# A nanobody against large ribosomal subunit protein mL49

The target, large ribosomal subunit protein mL49 from Cypriniformes: MNYIVTPPSLPYMIRRSRMHNVPVYSDIKHGNQHSTLLRKVEGDIWALNKDVKEFLLGLLGKEPPTQVNEVTGTIRIKGQFDKELKDWLLKKGF

The starting nanobody, numbered sequentially along the chain: QVQLQESGGGLVQAGGSLRLSCAASGNNVSENSNGWYRQAPGKEREFVAAILSSGSTHYADSVKGRFTISRDNAKNTVYLQMNSLKPEDTAVYYCASDLLSYWGQGTQVTVSS

Predicted complex (target, then binder):
């Protein structure tokens, strides 16, 4: 399997895990508060955040809240979208 | 290859109900996001409802409480139950799968007053 992390003409990169997975994880707090965590973001993380919100707007009709942590290279999205975001990133060439 | 076939559209009076079906082949509806979108004449296509791989459902505000999206994994089919229909629900309804990569050909829903 080809794990390409440099898709064409994007201002950000996402490193694959050692298991060759796109680093998208789900998180559940208090039994029902789902979040989706996107890790290992390099470059313009705010551009990625914008693209994620636009993607989810098209898919769901609404932009879920997101939180960007530039220090850790992570984006947290309210809701359970780990499968959808992973598949979307794979389609972009990550 | 993924193919989507809508059915169940038609003419109905305001206050009535219709159930749309989207039969999929070439993928599993349980492993994908699936959604319904609609386009009225002279307007842009708009989101109606989605059911994600997790099973969570999402609705446009204009249809919430009246429309219900569901899926039957054994039949590989996604449904949109539309109750309390209004003339403003008149549109061509499209199903979509795999993150909006595949689309059906559309089914006309016409709600008369």
């Amino acid at each position: 399997m080809n794990y390409i992390v440099t898709p064409p003409s994007l201002p950000y990169m996402i490193r694959r895990s050692r298991m060759h997975n796109v680093p998208v994880y789900s998180d559940i707090k208090h039994g029902n508060q789902h979040s989706t965590l996107l890790r290992k973001v390099e470059g313009d993380i705010w551009a990625l955040n914008k693209d994620v919100k636009e993607f989810l707007l098209g898919l769901l009709g609404k932009e879920p809240p997101t939180q960007v942590n530039e220090v850790t290279g992570t984006i947290r999205i309210k809701g359970q979208f780990d499968k959808e975001l992973k598949d979307w990133l794979l389609k972009k060439g990550f | 290859q993924v193919q989507l076939q809508e059915s169940g559209g038609g003419l109905v009076q305001a206050g009535g109900s219709l159930r749309l079906s989207c039969a999929a082949s070439g993928n599993n509806v349980s492993e994908n996001s699936n959604g319904w979108y609609r386009q009225a004449p002279g307007k842009e296509r708009e989101f109606v409802a989605a059911i994600l791989s997790s099973g969570s459902t999402h609705y446009a505000d204009s249809v919430k409480g009246r429309f219900t999206i569901s899926r039957d994994n054994a039949k590989n089919t996604v449904y949109l139950q539309m109750n309390s229909l209004k003339p403003e629900d008149t549109a061509v309804y499209y199903c979509a799968s795999d993150l909006l990569s595949y689309w059906g050909q559309g089914t006309q829903v016409t709600v008369s007053s």

All structures and binding effects here were computed rather than measured, and they may be mistaken.

## CDR1 and CDR3 against the target's helices

In the first round, variant Ser33Tyr was predicted to behave as an improved binder, and it became the template, the design on which further mutations were made. The serine in CDR1 had only grazed target Leu59 and Glu84. Tyrosine lay against Leu59 and hydrogen-bonded to its backbone, while the binder's Tyr37 lost its own bond to that backbone and its Leu99 lost contact with target Leu59 and Lys91. Binder Lys64 also came near the like-charged target Lys62. A ring that could cover a leucine and bond to the main chain as well apparently outweighed those costs.

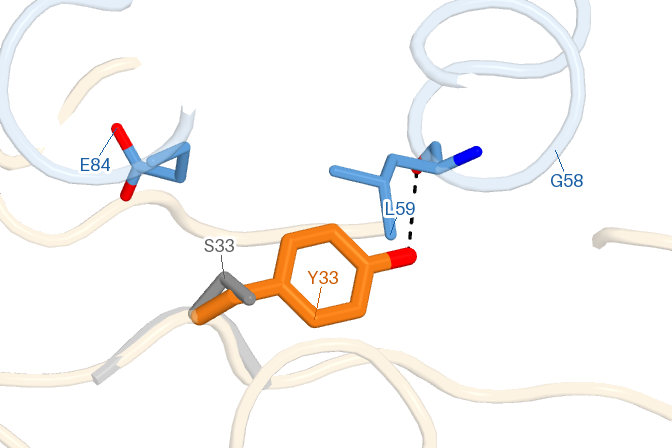
Ser33Tyr, with the old side chain in gray, the new one in orange, and target Gly58, Leu59 and Glu84 in blue. Each close-up shows one of several predicted models, with close polar atoms joined by dashes; the text counts only contacts that most of the models share.

In the second round, Tyr33Arg lowered predicted binding sharply, so the tyrosine stayed. Arginine gave up target Leu59 and formed salt bridges with target Glu84 and Asp87. Binder Leu100 also came off Leu59, although binder Leu99 recovered its earlier contacts. Surface salt bridges often gain little over solvation by water, which may be why these could not replace the ring and its hydrogen bond.

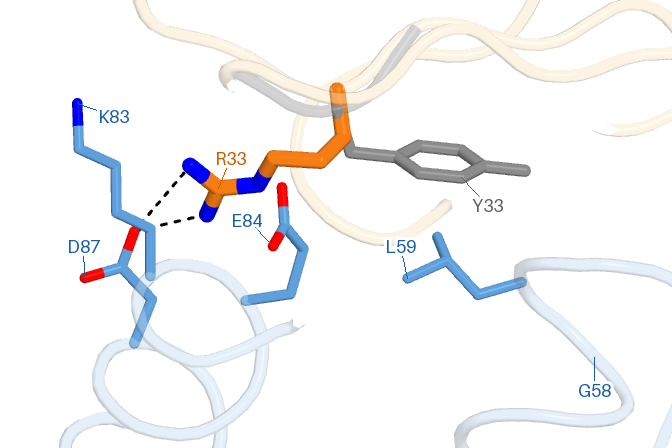
Tyr33Arg with target Gly58, Leu59, Lys83, Glu84 and Asp87.

What Leu99Lys did, basically, was cut modelled binding by a large margin, and it was dropped. The CDR3 leucine had rested against target Phe55, Glu84, Asp87 and Trp88, and lysine kept these neighbours apart from Glu84. It formed no salt bridge, so the likely cost was an unpaired charge held against aromatic rings.

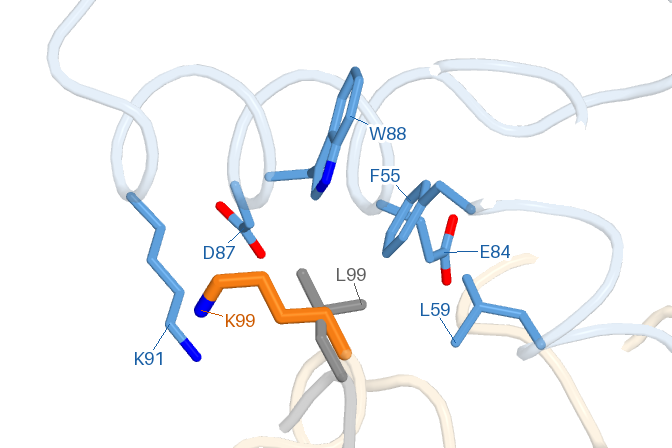
Leu99Lys among target Phe55, Leu59, Glu84, Asp87, Trp88 and Lys91.

Variant Asp98Asn was computed to behave much like the template and was not kept. The aspartate in CDR3 had reached target Lys91 through a backbone hydrogen bond, whereas asparagine held no consistent contact with the target. That link to Lys91 therefore seemed to contribute little.

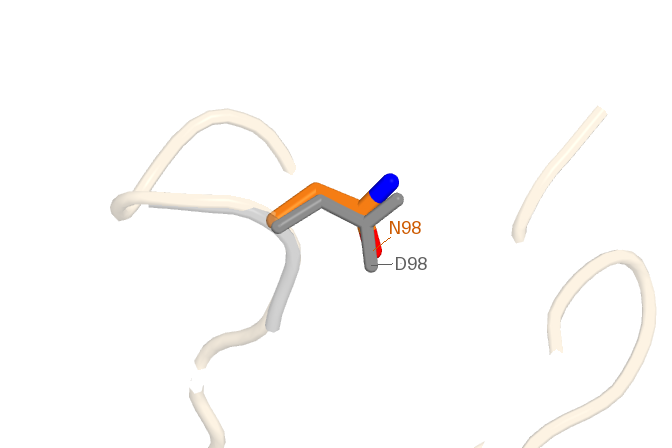
Asp98Asn, with no target residue near enough to be drawn.

Back in CDR1, Tyr33Pro greatly lowered predicted binding and was set aside. Proline touched target Leu59 and Glu84 but had no donor for the Leu59 backbone. Binder Tyr37 took that bond back, and binder Leu99 returned to target Leu59 and Lys91, much as in the starting design. Simply touching Leu59 was apparently insufficient, and proline may also have strained the loop.

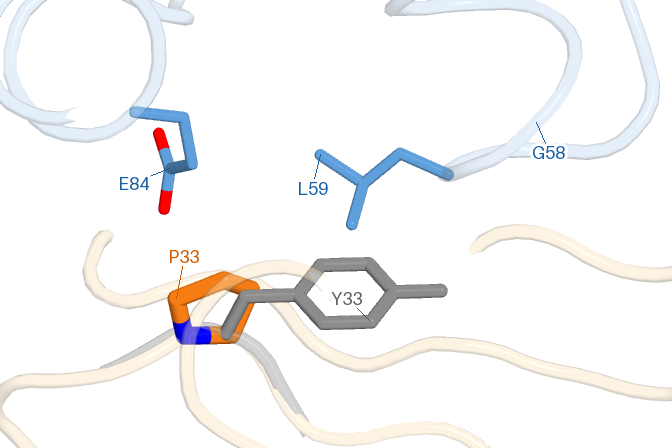
Tyr33Pro beside target Gly58, Leu59 and Glu84.

## CDR2 opposite target Leu60 and Phe81

The effect of Leu52Thr was to reduce expected binding, so the template stood. Leucine had leaned on target Leu60, Phe81 and Glu84, while the shorter, more polar threonine only brushed Leu60, Gln80 and Glu84. A new salt bridge between binder Asp61 and target Lys62 did not make up the difference, which suggested that this patch needed hydrophobic cover.

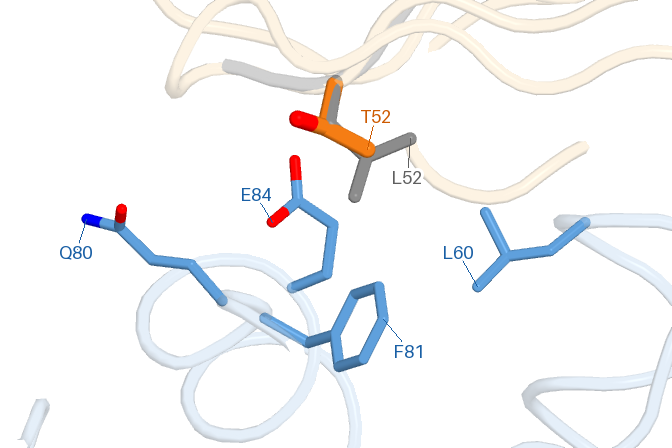
Leu52Thr with target Leu60, Gln80, Phe81 and Glu84.

Variant Leu52Phe behaved as an improved binder in the prediction, and it joined Tyr33 in the template. Phenylalanine kept the contacts with target Leu60, Phe81 and Glu84 and extended to Leu59. Threonine, leucine and phenylalanine thus made a sensible series, in which the design seemed to fare better as the side chain covered more of this nonpolar surface.

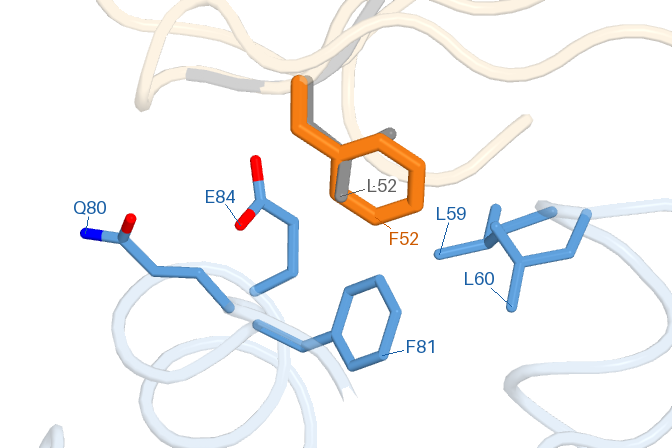
Leu52Phe with target Leu59, Leu60, Gln80, Phe81 and Glu84.

## The loops around target Leu59 and Glu84

In round eight, Leu99Gly kept predicted binding steady and was not carried forward. Removing the side chain gave up target Phe55, Glu84, Asp87 and Trp88, leaving a glancing touch on Leu59. Meanwhile the binder's Tyr33, Ser53 and Leu100 gained contacts with target Glu84, Lys83 and Gly58, respectively. Either these compensated, or the leucine had been contributing less than its many neighbours implied.

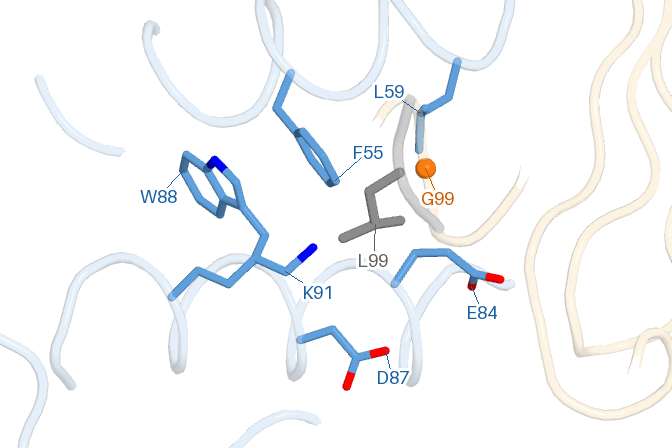
Leu99Gly among target Phe55, Leu59, Glu84, Asp87, Trp88 and Lys91.

What Tyr33Pro did on the Phe52 template was reduce computed binding severely, and it was again discarded. The tyrosine had gripped target Leu59 by both packing and a backbone hydrogen bond. The proline variant could not be placed reliably on the target, so there were no new contacts to interpret, but the larger residue in CDR2 had evidently not made this mutation tolerable.

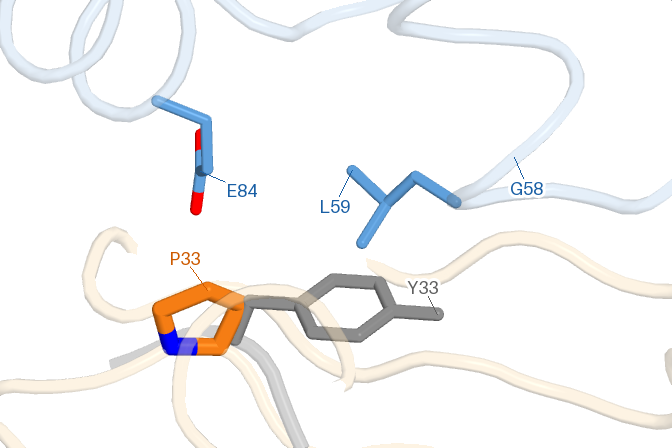
Tyr33Pro with target Gly58, Leu59 and Glu84.

Variant Asn32Val came out as a binder predicted to be equivalent to the template, which kept its asparagine. Both side chains only skimmed target Glu84, so this CDR1 position seemed peripheral. A salt bridge appeared between binder Asp98 and target Lys91 without evident benefit, in keeping with the Asp98Asn result.

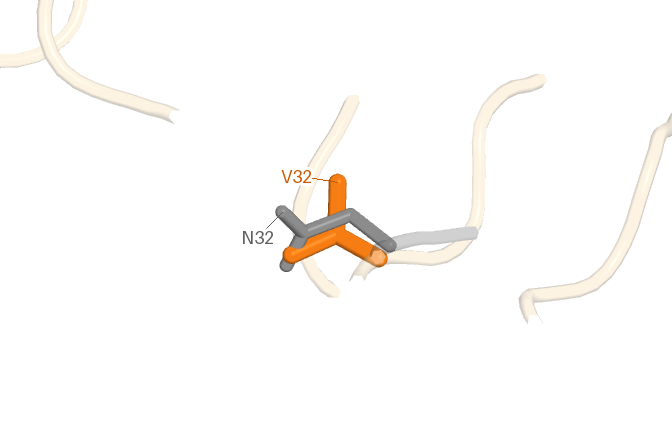
Asn32Val, with no target residue within drawing distance.

One residue along, Tyr33Thr lowered modelled binding steeply and was not retained. Threonine traded the hold on target Leu59 for a hydrogen bond to target Glu84, while binder Ser53 lost its own hydrogen bonds to that glutamate. Binder Tyr37 shifted from the backbone of target Gly58 to that of Leu59, and new contacts with target Lys83 and Lys91 brought no rescue. A hydroxyl on a short side chain was presumably no substitute for one carried out on a ring.

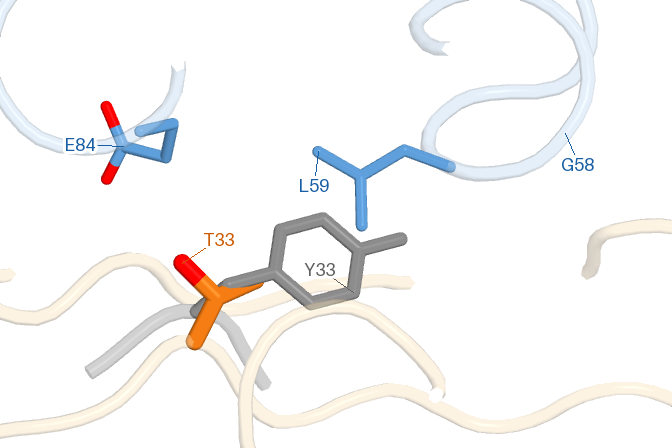
Tyr33Thr beside target Gly58, Leu59 and Glu84.

What Leu99Asn did was boost predicted binding, and it entered the template alongside Tyr33 and Phe52. Asparagine stayed against target Phe55 and Glu84, let go of Asp87 and Trp88, and hydrogen-bonded to the Glu84 backbone. Binder Tyr33 also settled against target Glu84, and binder Ser53 against target Lys83.

Those two adjustments had appeared with glycine too, for no net gain, so the new backbone bond was the likelier source of the improvement. That reading fitted the whole series at position 99: leucine's bulk was dispensable, lysine's charge was costly, and a compact neutral amide found a partner.

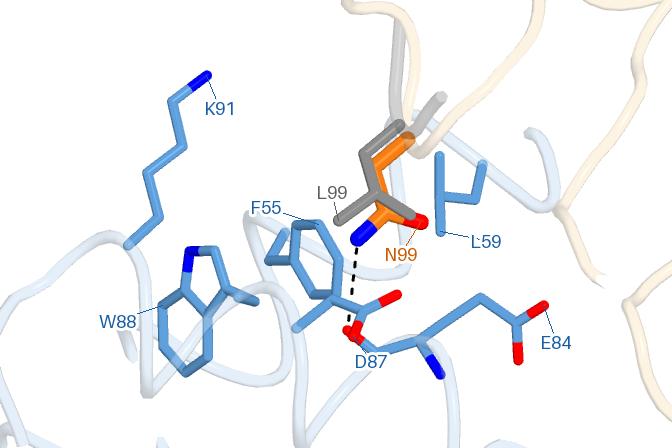
Leu99Asn among target Phe55, Leu59, Glu84, Asp87, Trp88 and Lys91.

## Small side chains in CDR2 and CDR3

Variant Ala50Ser was predicted to bind about as well as the template, and alanine was retained. It had made only faint contact with target Leu59, whereas serine hydrogen-bonded to that residue's backbone. The contacts did not explain why this brought no gain, though binder Tyr33 already engaged the same backbone, and a new bond may only repay the cost of shedding water.

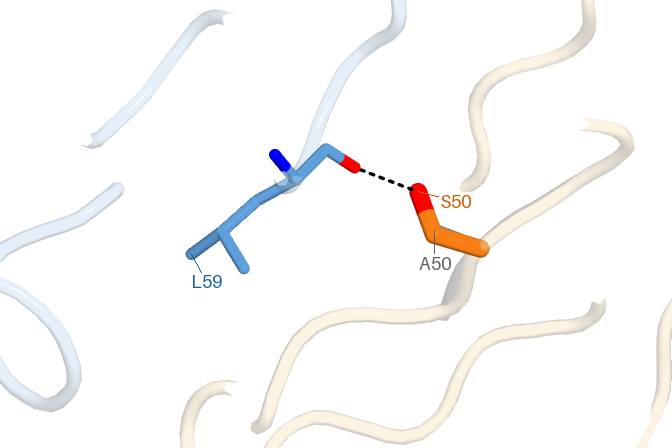
Ala50Ser next to target Leu59.

In CDR3, Ser101Thr held computed binding level and was not adopted. Serine and threonine alike sat at the very edge of contact with target Lys91, so the extra methyl group probably had nothing to bury.

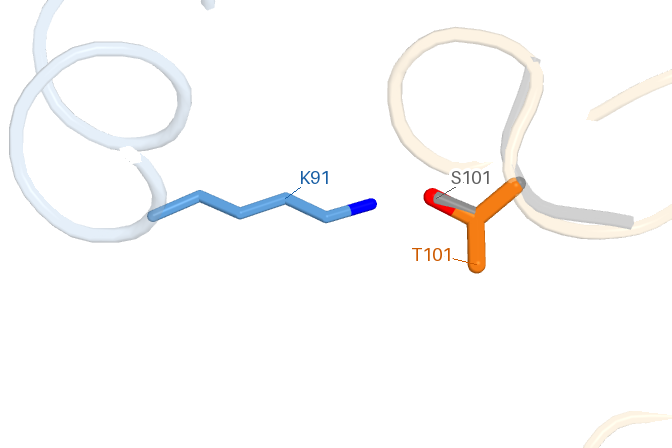
Ser101Thr next to target Lys91.

Ser54Ala, in CDR2, basically left expected binding as it was, and the template did not change. Alanine rested against target Gln80 just as serine had, which implied that the hydroxyl was unnecessary for that contact.

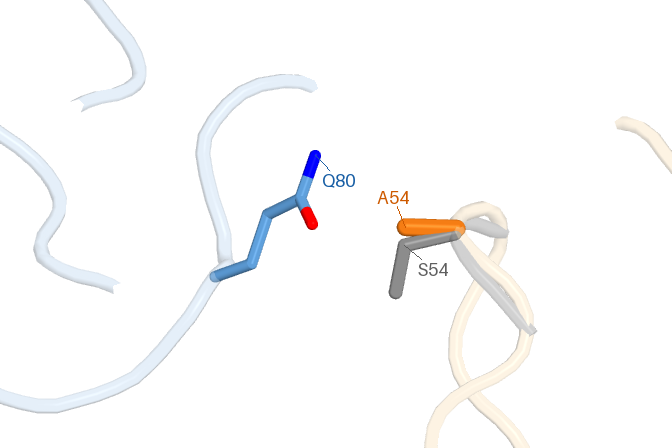
Ser54Ala next to target Gln80.

## The aromatic residues facing target Leu59

Variant Phe52Glu was modelled as a badly compromised binder, so phenylalanine remained. The ring had spanned target Leu59, Leu60, Phe81 and Glu84, and with glutamate no trustworthy arrangement of the complex emerged. The explanation could only be inferred: a carboxylate would cover the nonpolar patch poorly and sit near the like charge of target Glu84.

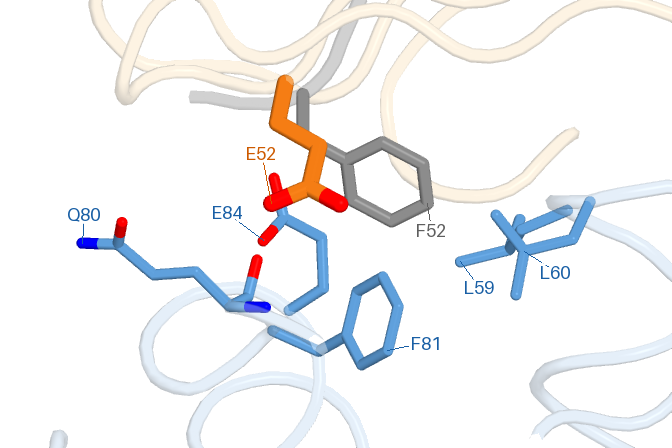
Phe52Glu laid onto the earlier design's pose, with target Leu59, Leu60, Gln80, Phe81 and Glu84.

Tried again with Asn99 in place, Tyr33Thr lowered predicted binding drastically and was rejected. The tyrosine had by then been lying against both target Leu59 and Glu84 while bonding to the Leu59 backbone. This time the threonine variant's position on the target was too uncertain to read contacts from, but the outcome agreed with every earlier replacement of Tyr33.

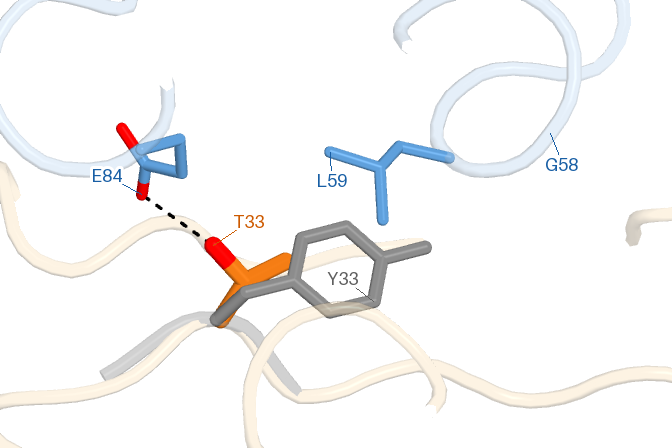
Tyr33Thr with target Gly58, Leu59 and Glu84.

## The whole interface

The best design carried Ser33Tyr + Leu52Phe + Leu99Asn. It was predicted to be a far better binder than the starting nanobody, and its interface was modelled with confidence.

Its sequence: QVQLQESGGGLVQAGGSLRLSCAASGNNVSENYNGWYRQAPGKEREFVAAIFSSGSTHYADSVKGRFTISRDNAKNTVYLQMNSLKPEDTAVYYCASDNLSYWGQGTQVTVSS

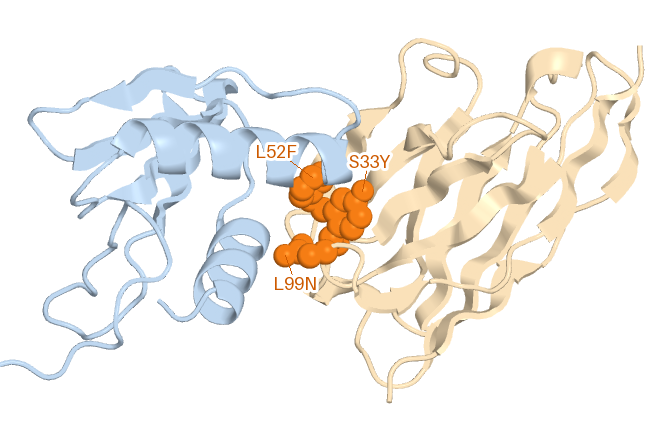
The final complex, with the target in pale blue, the binder in pale orange, and the side chains changed by Ser33Tyr + Leu52Phe + Leu99Asn as orange spheres.

The predictions favored a binder that covered the target's Leu59, Leu60 and Phe81 with aromatic rings and bonded to nearby backbone through neutral side chains. At binder position 33 that meant tyrosine, which both lay on target Leu59 and reached its main chain. Position 52 called for a large hydrophobic residue, with phenylalanine ahead of leucine. Position 99 did best with asparagine, a small amide able to bond to the backbone of target Glu84.

Around these, the binder's Phe47, His58 and Leu100 added nonpolar contact, and its Glu31, Tyr37 and Ser53 hydrogen-bonded to target Lys83, Gly58 and Glu84, respectively. None of them was mutated, so their importance remained untested. The substitutions tried at binder positions 32, 50, 54, 98 and 101 made little predicted difference.

The predictions disfavored putting charge at the three key binder positions, whether as Arg33, Glu52 or Lys99, even where salt bridges formed. They also went against proline or threonine at 33 and threonine at 52, all of which offered less cover for the target's hydrophobic surface.